Scientist: The target is a bacterial heavy metal transport/detoxification protein: MPSVTVKGMSCNHCKMSVTKAVAGVSGVKDVDVSLEKGEAAWTESAPVDVDAVKAAIRKAGFDVE

The starting antibody Fv, numbered sequentially along each chain, is: VH: QVQLVQSGAEVKKPGASVKVSCKASGYTFTSSFAHWVRQAPGQGLEWMGYIFLKGRIIKYHQNFKDRVTMTRDTSISTAYMELSRLRSDDTAVYYCARDNPELEDDSGLFYWGQGTTVTVSS VL: DIVMSQSPSSLSASVGDRVTITCKSSQSIYFSVSQKNHLAWYQQKPGKSPKLLIYWASTRESGVPDRFSGSGSGTDFTLTISSLQPEDFATYYCQQTLEGGTFGQGTKLEIK

Backbone model:
């Protein structure tokens, strides 16, 4: 399952915000965000541009590694 | 134009379960949260929980967490809410509602179904 | 659990009046990452589904007349209707959208 490391997720609303951001990227099917791991993971219905995922998370206000 | 269409009215006995469906049309089943909100006769709006439609996030209000299950079927653009162990005070109109998938964050319930009346009587 | 409290519970007013409805949350609903107060206001008429008026405390939804305005931050919020019209007599609800989506108890606005 592809994933990215997301910094600054300290609360349930952070999880909601990052989930919505990742799910909006073309080809993303299902999103799983873990506060404990500091990760956003997803499944794909079509090829996903990981840089677009990172950009969406940054636009939502979070740093991405 | 987004429309949320809910399943028809239900009459149940105490102890039974009810499963209400909410089918979206206009917009596709996308990056949004499906919320369930009920309203007992003459009462205010009571938030029951939400499910994210393209992810693993589900949240239930603590008053319902032991009796409610929210699911979705993305292939038919439909969200479901099932409430078990019904009591007479579960008599209400049950609404599905959705946030705006084009906004960066959850902001409010932009789209509402027509409501499903569930009557629980012995 | 974020509890939302509205006041007043009911209000009588005349066409043309200015009214205010207040909503308080049990804790701050400002989210520093989004820089928004996660509060929404709804209008509901009998037998109808609620209709979103305002989100993020002060952003008016498309098609909502500009006589409706929202203000406030943190825990204290206000909906103002600057000049009541006959179609504005309804029940109004606030909702926090930060953690889940709990509602205030509602304010019924009636014709005097």
């Amino acid at each position: 399952m592809p994933s990215v490391t997301v910094k600054g997720m300290s609360c349930n609303h952070c999880k909601m915000s990052v989930t919505k951001a990742v799910a909006g990227v073309s080809g993303v099917k299902d999103v799983d965000v873990s506060l404990e791991k500091g990760e956003a993971a997803w499944t794909e219905s079509a090829p996903v541009d990981v840089d677009a995922v990172k950009a969406a998370i940054r636009k939502a206000g979070f740093d991405v590694e | 134009q987004v429309q949320l269409v809910q399943s028809g009215a239900e009459v149940k006995k105490p102890g039974a379960s009810v499963k209400v469906s909410c089918k979206a049309s206009g917009y596709t089943f996308t990056s949004s949260f499906a919320h369930w909100v009920r309203q007992a006769p003459g009462q205010g709006l009571e938030w029951m929980g939400y499910i994210f439609l393209k992810g693993r996030i589900i949240k239930y209000h603590q008053n319902f967490k032991d009796r409610v299950t929210m699911t979705r079927d993305t292939s038919i653009s439909t969200a479901y809410m099932e409430l078990s162990r019904l009591r007479s005070d579960d008599t209400a109109v049950y609404y599905c509602a959705r946030d705006n998938p084009e906004l960066e964050d959850d902001s409010g319930l932009f789209y509402w179904g027509q409501g499903t009346t569930v009557t629980v009587s012995s | 659990d974020i509890v939302m409290s509205q006041s007043p519970s009911s209000l009588s007013a005349s066409v043309g009046d200015r009214v205010t409805i207040t909503c308080k949350s049990s804790q701050s609903i400002y989210f520093s990452v989004s820089q928004k107060n996660h509060l929404a206001w709804y209008q509901q008429k009998p037998g109808k589904s609620p209709k979103l008026l305002i989100y993020w405390a002060s952003t008016r939804e498309s098609g909502v007349p500009d006589r409706f305005s929202g203000s406030g931050s943190g825990t204290d919020f206000t909906l103002t209707i600057s000049s009541l019209q006959p179609e504005d007599f309804a029940t109004y609800y606030c909702q926090q959208t930060l953690e889940g989506g709990t509602f205030g108890q509602g304010t019924k606005l009636e014709i005097k």

Colleague: All structures here come from modelling, and the effects on binding are predicted from them, not measured.

Scientist: The first round is heavy-chain Phe52Ile, replacing a ring that rests on the target's Thr19, Lys20 and Ala23. How is the thermodynamic favourability of binding affected?

Colleague: It is predicted to go down, so the start remains the parent sequence. The variant has no reliable modelled pose, though isoleucine may cover this helical patch less well than a ring.

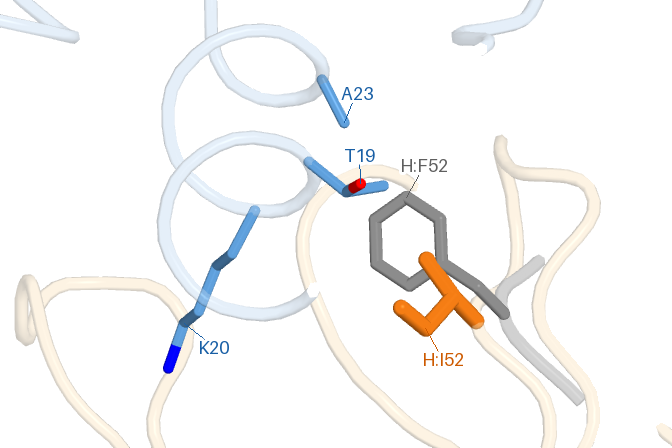
Heavy-chain Phe52Ile beside target Thr19, Lys20 and Ala23, with the old side chain gray, the new one orange and target residues blue. These views use one predicted model apiece and draw its polar contacts as dashes; the text follows the consensus of the predictions, so the two can differ.

Scientist: Next come heavy-chain Ser31Ala and Gly55Ala with light-chain Ser32His and Val33Ile. Heavy-chain Ser31 touches target Ala23 and hydrogen-bonds to Lys20's backbone, while heavy-chain Gly55 grazes target Asp30 and Val31. Light-chain Ser32 has no lasting contact, and Val33 meets target Gly61 and Phe62. Is the set harmful or helpful?

Colleague: Helpful, the predictions suggest, and it becomes the parent sequence. Heavy-chain Ala55 settles against target Val31, while heavy-chain Ala31 keeps its packing without the hydrogen bond. Light-chain Ile33 retains valine's partners, and His32 stays unengaged. Snugger nonpolar packing may help, but no single mutation can be credited.

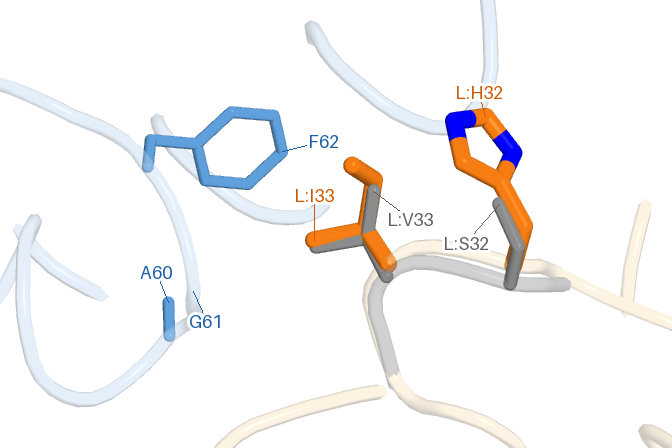
Light-chain Val33Ile and Ser32His with target Ala60, Gly61 and Phe62.

Scientist: With heavy-chain Ala55 now against target Val31, what is the expected binding outcome of Ala55Tyr?

Colleague: Probably greatly diminished binding, so alanine stays. No dependable pose emerges, and tyrosine may simply be too large to fit beside this target strand.

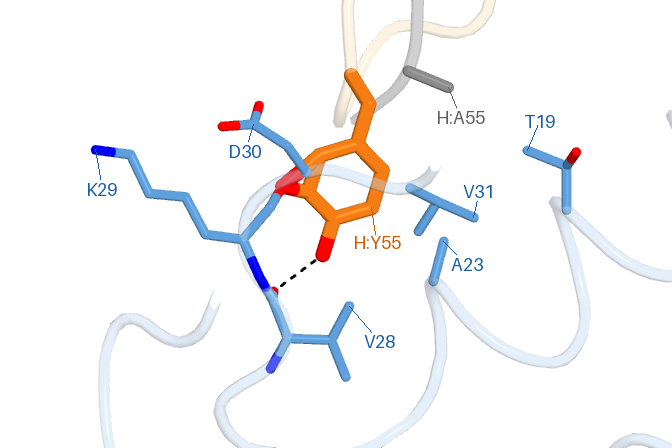
Heavy-chain Ala55Tyr with target residues including Lys29, Asp30 and Val31.

Scientist: Heavy-chain Glu104, in CDR-H3, lies against target Lys59 and forms a salt bridge with it. How does Glu104Ile affect the favourability of binding?

Colleague: It goes up in the prediction, and isoleucine joins the parent sequence. It contacts target Lys59 and Ala60, so nonpolar packing may repay the lost bridge. Nearby, heavy-chain Asp105 gains a hydrogen bond to target Ser17, while heavy-chain Asp106 leaves target His13.

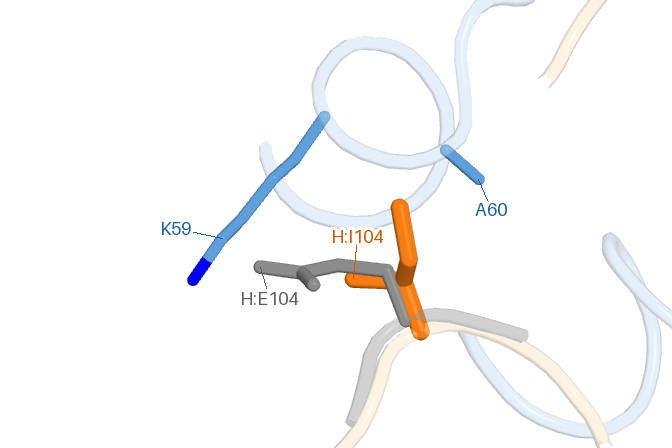
Heavy-chain Glu104Ile with target Lys59 and Ala60.

Scientist: Back at the alanine touching target Val31, is heavy-chain Ala55Leu harmful or helpful?

Colleague: Very harmful, by the predictions, and it is dropped. Leucine reaches target Asp30 and Val31, but heavy-chain Lys54 loses its backbone hydrogen bond to that valine, and heavy-chain Ile57 loses target Thr19. As with tyrosine, bulk seems the problem, perhaps levering CDR-H2 away.

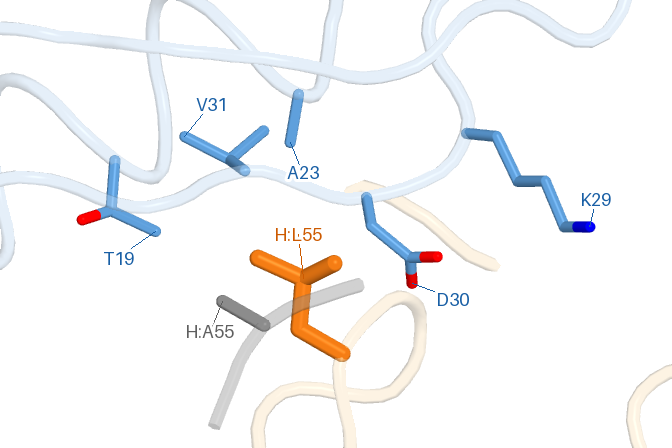
Heavy-chain Ala55Leu with target residues including Thr19, Asp30 and Val31.

Scientist: This round combines heavy-chain Ala31Tyr, Phe52His, Asn100Trp and Ile104Gly. On the target, the alanine touches Ala23, the phenylalanine spans Thr19, Lys20 and Ala23, the asparagine's backbone bonds to Lys20, and the isoleucine meets Lys59 and Ala60. What outcome is expected?

Colleague: Probably much weaker binding, so none is kept. The tyrosine and tryptophan find no steady partner, the histidine touches only target Lys20, and the glycine scarcely reaches it. CDR-H2 also loses contacts with target Met16 and Val31. Widespread loss of packing is the likely cause, though the blame cannot be apportioned.

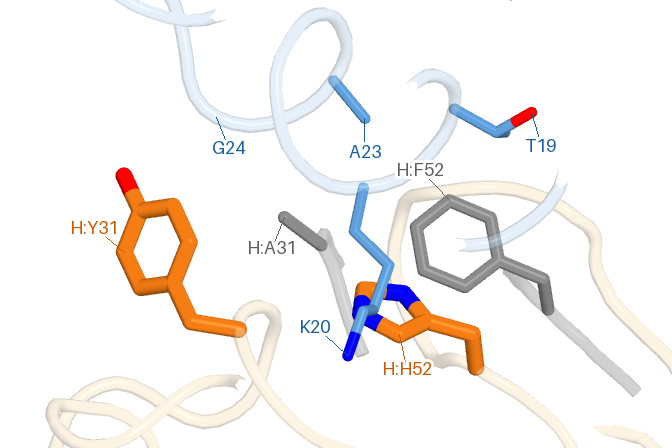
Heavy-chain Phe52His and Ala31Tyr with target Thr19, Lys20, Ala23 and Gly24.

Scientist: Heavy-chain Ile57 leans on target Thr19. What does Ile57Tyr do to the favourability of binding?

Colleague: It is essentially unaffected in the model, and the parent sequence stands. Tyrosine contacts target Lys15 and Met16 and hydrogen-bonds to Asn12's backbone. That methionine gains heavy-chain Asp106 but loses heavy-chain Tyr50, so gains and losses may cancel.

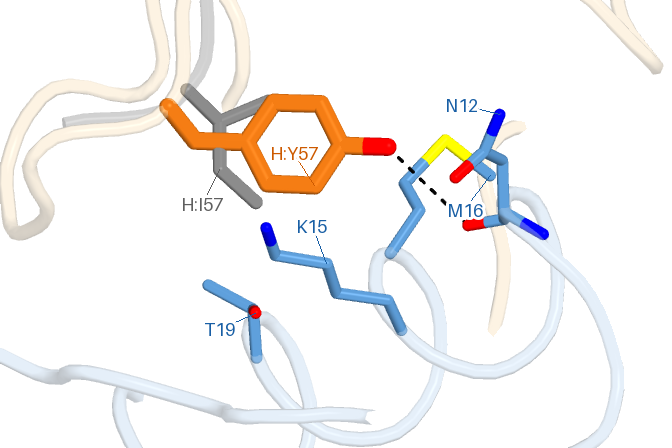
Heavy-chain Ile57Tyr with target Asn12, Lys15, Met16 and Thr19.

Scientist: Light-chain Phe31 covers target Cys11, His13 and Cys14. Does Phe31Tyr harm or help?

Colleague: It apparently does great harm to predicted binding, so phenylalanine stays. Tyrosine keeps target His13 and hydrogen-bonds to Cys14's backbone, but packs against neither cysteine. Heavy-chain Ile104 picks up target Ser17 and Ala21 without making up the difference. The cysteine patch probably prefers a wholly nonpolar ring.

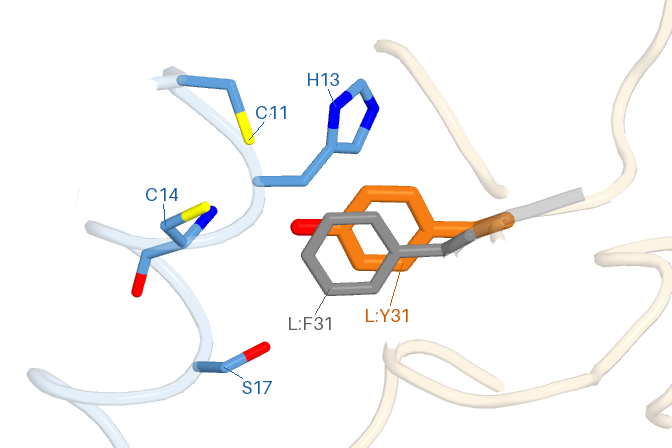
Light-chain Phe31Tyr with target Cys11, His13, Cys14 and Ser17.

Scientist: Heavy-chain Ser107 has no consistent contact with the target. What is the expected outcome of Ser107Phe?

Colleague: Probably improved binding, and the mutation is carried forward. The ring lies against target His13, Met16 and Lys20, plausibly filling space that serine leaves empty along the helix. Heavy-chain Asp106 also gains a backbone hydrogen bond to target Lys20, and light-chain Phe31 reaches target Phe62.

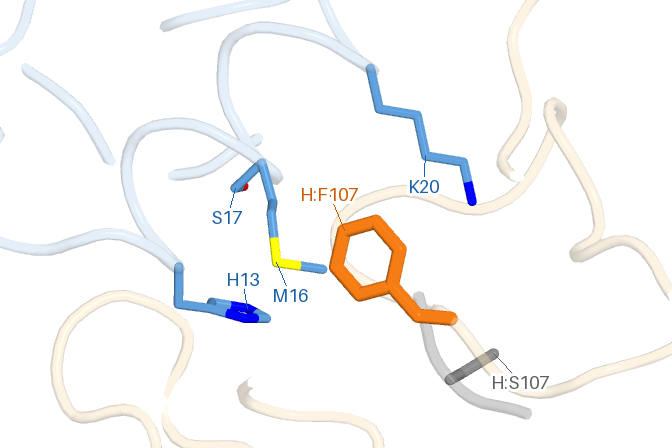
Heavy-chain Ser107Phe with target His13, Met16, Ser17 and Lys20.

Scientist: Now take heavy-chain Ala31Ser, Ile104Asp and Phe107Ser with light-chain Val33 restored by Ile33Val. In that order, the outgoing residues touch target Ala23; Lys59 and Ala60; His13, Met16 and Lys20; and Gly61 and Phe62. How does favourability respond?

Colleague: It is computed to fall steeply, and the parent sequence is retained. Heavy-chain Ser31 and light-chain Val33 keep the same partners, but the aspartate only brushes the target and heavy-chain Ser107 disengages. Hydrogen bonds from CDR-H3 to target Ser17 and Lys20 are lost, although heavy-chain Arg72 gains a salt bridge to target Asp30. Losing the ring is a plausible cause, but this round does not isolate it.

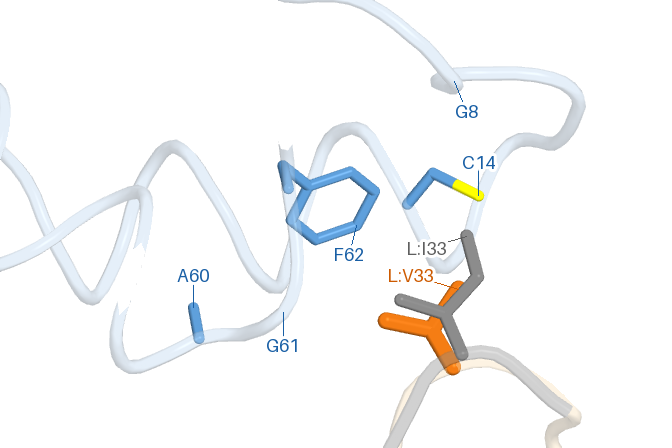
Light-chain Ile33Val with target residues including Gly61 and Phe62.

Scientist: Heavy-chain Phe52 still sits on target Thr19, Lys20 and Ala23. Is Phe52Tyr harmful or helpful?

Colleague: Harmful, going by the predictions, so it is set aside. Tyrosine keeps target Thr19 and Ala23 but loses Lys20. Together with the isoleucine result, this suggests the site prefers a flat ring without a polar group.

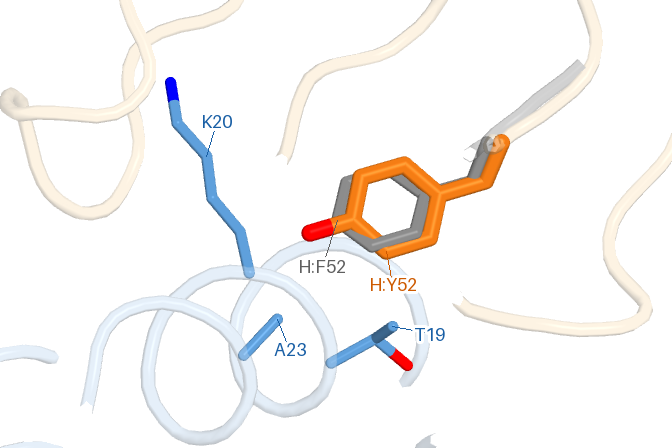
Heavy-chain Phe52Tyr with target Thr19, Lys20 and Ala23.

Scientist: What should we expect from heavy-chain Ile104Asp alone, given isoleucine's contacts with target Lys59 and Ala60?

Colleague: Probably little change in binding, and isoleucine stays. Aspartate gives up target Ala60 but touches Lys59 and forms a salt bridge with it, while heavy-chain Phe107 adds target Ser17. Charge pairing apparently can substitute for packing, though the contacts do not explain why glutamate fares worse in an earlier parent sequence. This mutation alone seems unlikely to account for the steep fall when it accompanies the three reversions.

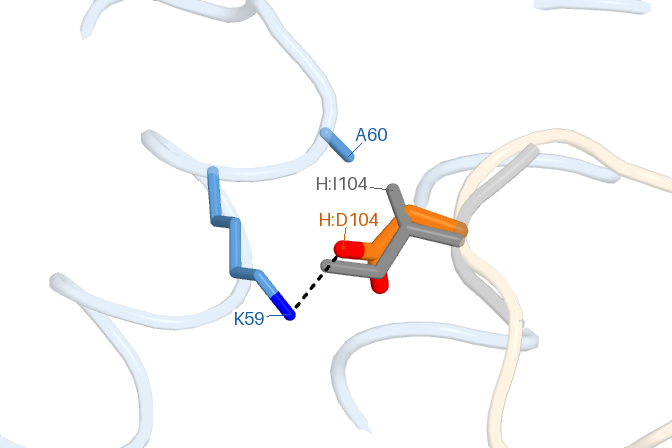
Heavy-chain Ile104Asp with target Lys59 and Ala60.

Scientist: Consider heavy-chain Ala31Ile, Ile57Asn, Asn100Tyr and Ile104Tyr. The existing residues respectively meet target Ala23; Lys15 and Thr19; Lys20, through a backbone hydrogen bond; and Lys59 and Ala60. How is thermodynamic favourability affected?

Colleague: It drops sharply in the prediction, so all four are discarded. The new isoleucine touches target Ala23 and Gly24, and the asparagine hydrogen-bonds to target Thr19. Heavy-chain Tyr100 keeps the backbone bond, while Tyr104 meets target Lys20, Ala21 and Ala60 and bonds through its backbone to Ser17. However, heavy-chain Asp105 and Asp106 lose their hydrogen bonds to target His13, Ser17 and Lys20. Disrupting that network may outweigh the additions, with no one mutation clearly responsible.

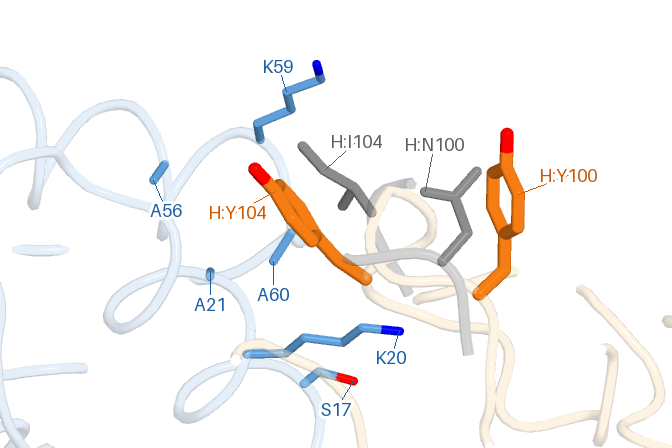
Heavy-chain Ile104Tyr and Asn100Tyr with target residues including Ser17, Lys20, Ala21 and Ala60.

Scientist: Light-chain Glu99 only skims target Asn12. Is Glu99Thr helpful or harmful?

Colleague: Harmful to predicted binding, apparently, so glutamate remains. Threonine makes no stable contact. Heavy-chain Ile104 trades target Lys59 for Ala21, and light-chain Phe31 loses target Phe62. The local contacts explain little, so the effect may be indirect.

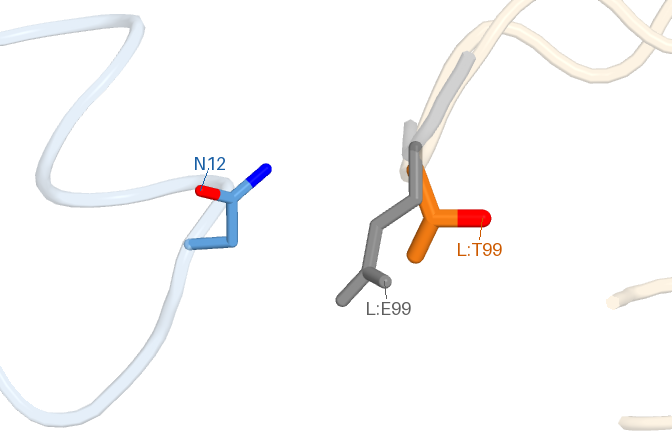
Light-chain Glu99Thr with target Asn12.

Scientist: Heavy-chain Phe107 spans target His13, Met16 and Lys20. What binding outcome is expected for Phe107Leu?

Colleague: Probably severely diminished binding, and the ring is kept. Leucine reaches only target Met16. Elsewhere, heavy-chain Lys54 loses target Lys29, and light-chain Phe31 and His38 lose target Phe62 and His13, respectively. Hydrophobicity alone seems insufficient without the ring's breadth.

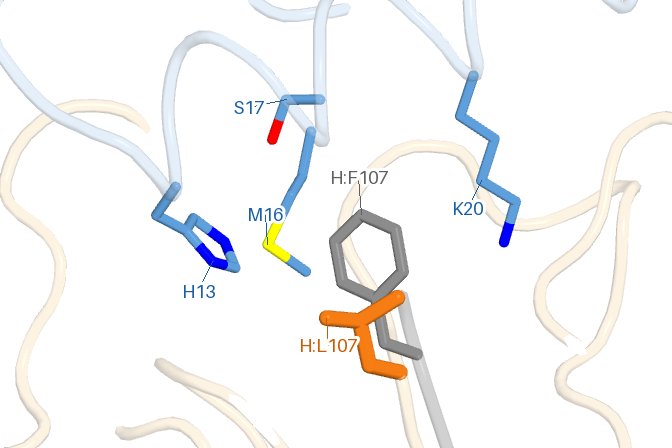
Heavy-chain Phe107Leu with target His13, Met16, Ser17 and Lys20.

Scientist: Which design comes out best overall?

Colleague: The one carrying heavy-chain Ser31Ala, Gly55Ala, Glu104Ile and Ser107Phe with light-chain Ser32His and Val33Ile. Its interface is modelled with confidence, and its predicted binding is far better than the start's: VH: QVQLVQSGAEVKKPGASVKVSCKASGYTFTASFAHWVRQAPGQGLEWMGYIFLKARIIKYHQNFKDRVTMTRDTSISTAYMELSRLRSDDTAVYYCARDNPELIDDFGLFYWGQGTTVTVSS VL: DIVMSQSPSSLSASVGDRVTITCKSSQSIYFHISQKNHLAWYQQKPGKSPKLLIYWASTRESGVPDRFSGSGSGTDFTLTISSLQPEDFATYYCQQTLEGGTFGQGTKLEIK

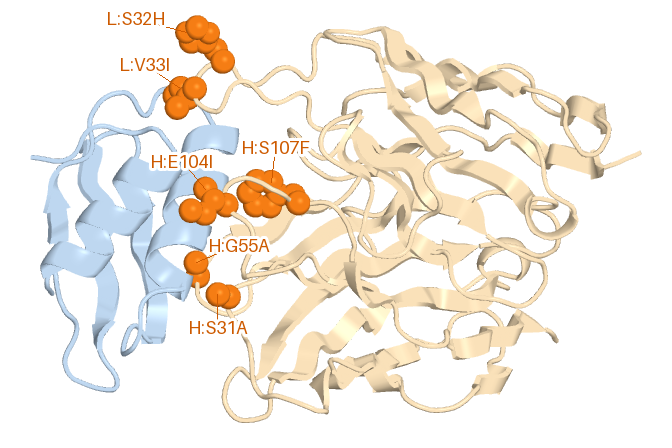
The whole final complex, with the target pale blue, the binder pale orange and side chains that differ from the start as orange spheres.

Scientist: So what does this target want from a binder?

Colleague: The predictions favour three phenylalanines: heavy-chain Phe52 on target Thr19, Lys20 and Ala23; heavy-chain Phe107 on target His13, Met16 and Lys20; and light-chain Phe31 over target Cys11 and Cys14. They also favour an intact polar network in CDR-H3, where heavy-chain Asp99 and the loop's backbone hold target Lys20, and heavy-chain Asp105 bonds to target His13 and Ser17.

Heavy-chain position 55 is best kept small, apparently letting neighbouring Lys54 pair its backbone with target Val31. There is more freedom at heavy-chain 104, which takes isoleucine or aspartate, and 57, which takes isoleucine or tyrosine. The predictions argue against bulk at heavy-chain 55, aliphatic replacements at heavy-chain 52 or 107, tyrosine at heavy-chain 52 or light-chain 31, and threonine in place of light-chain Glu99.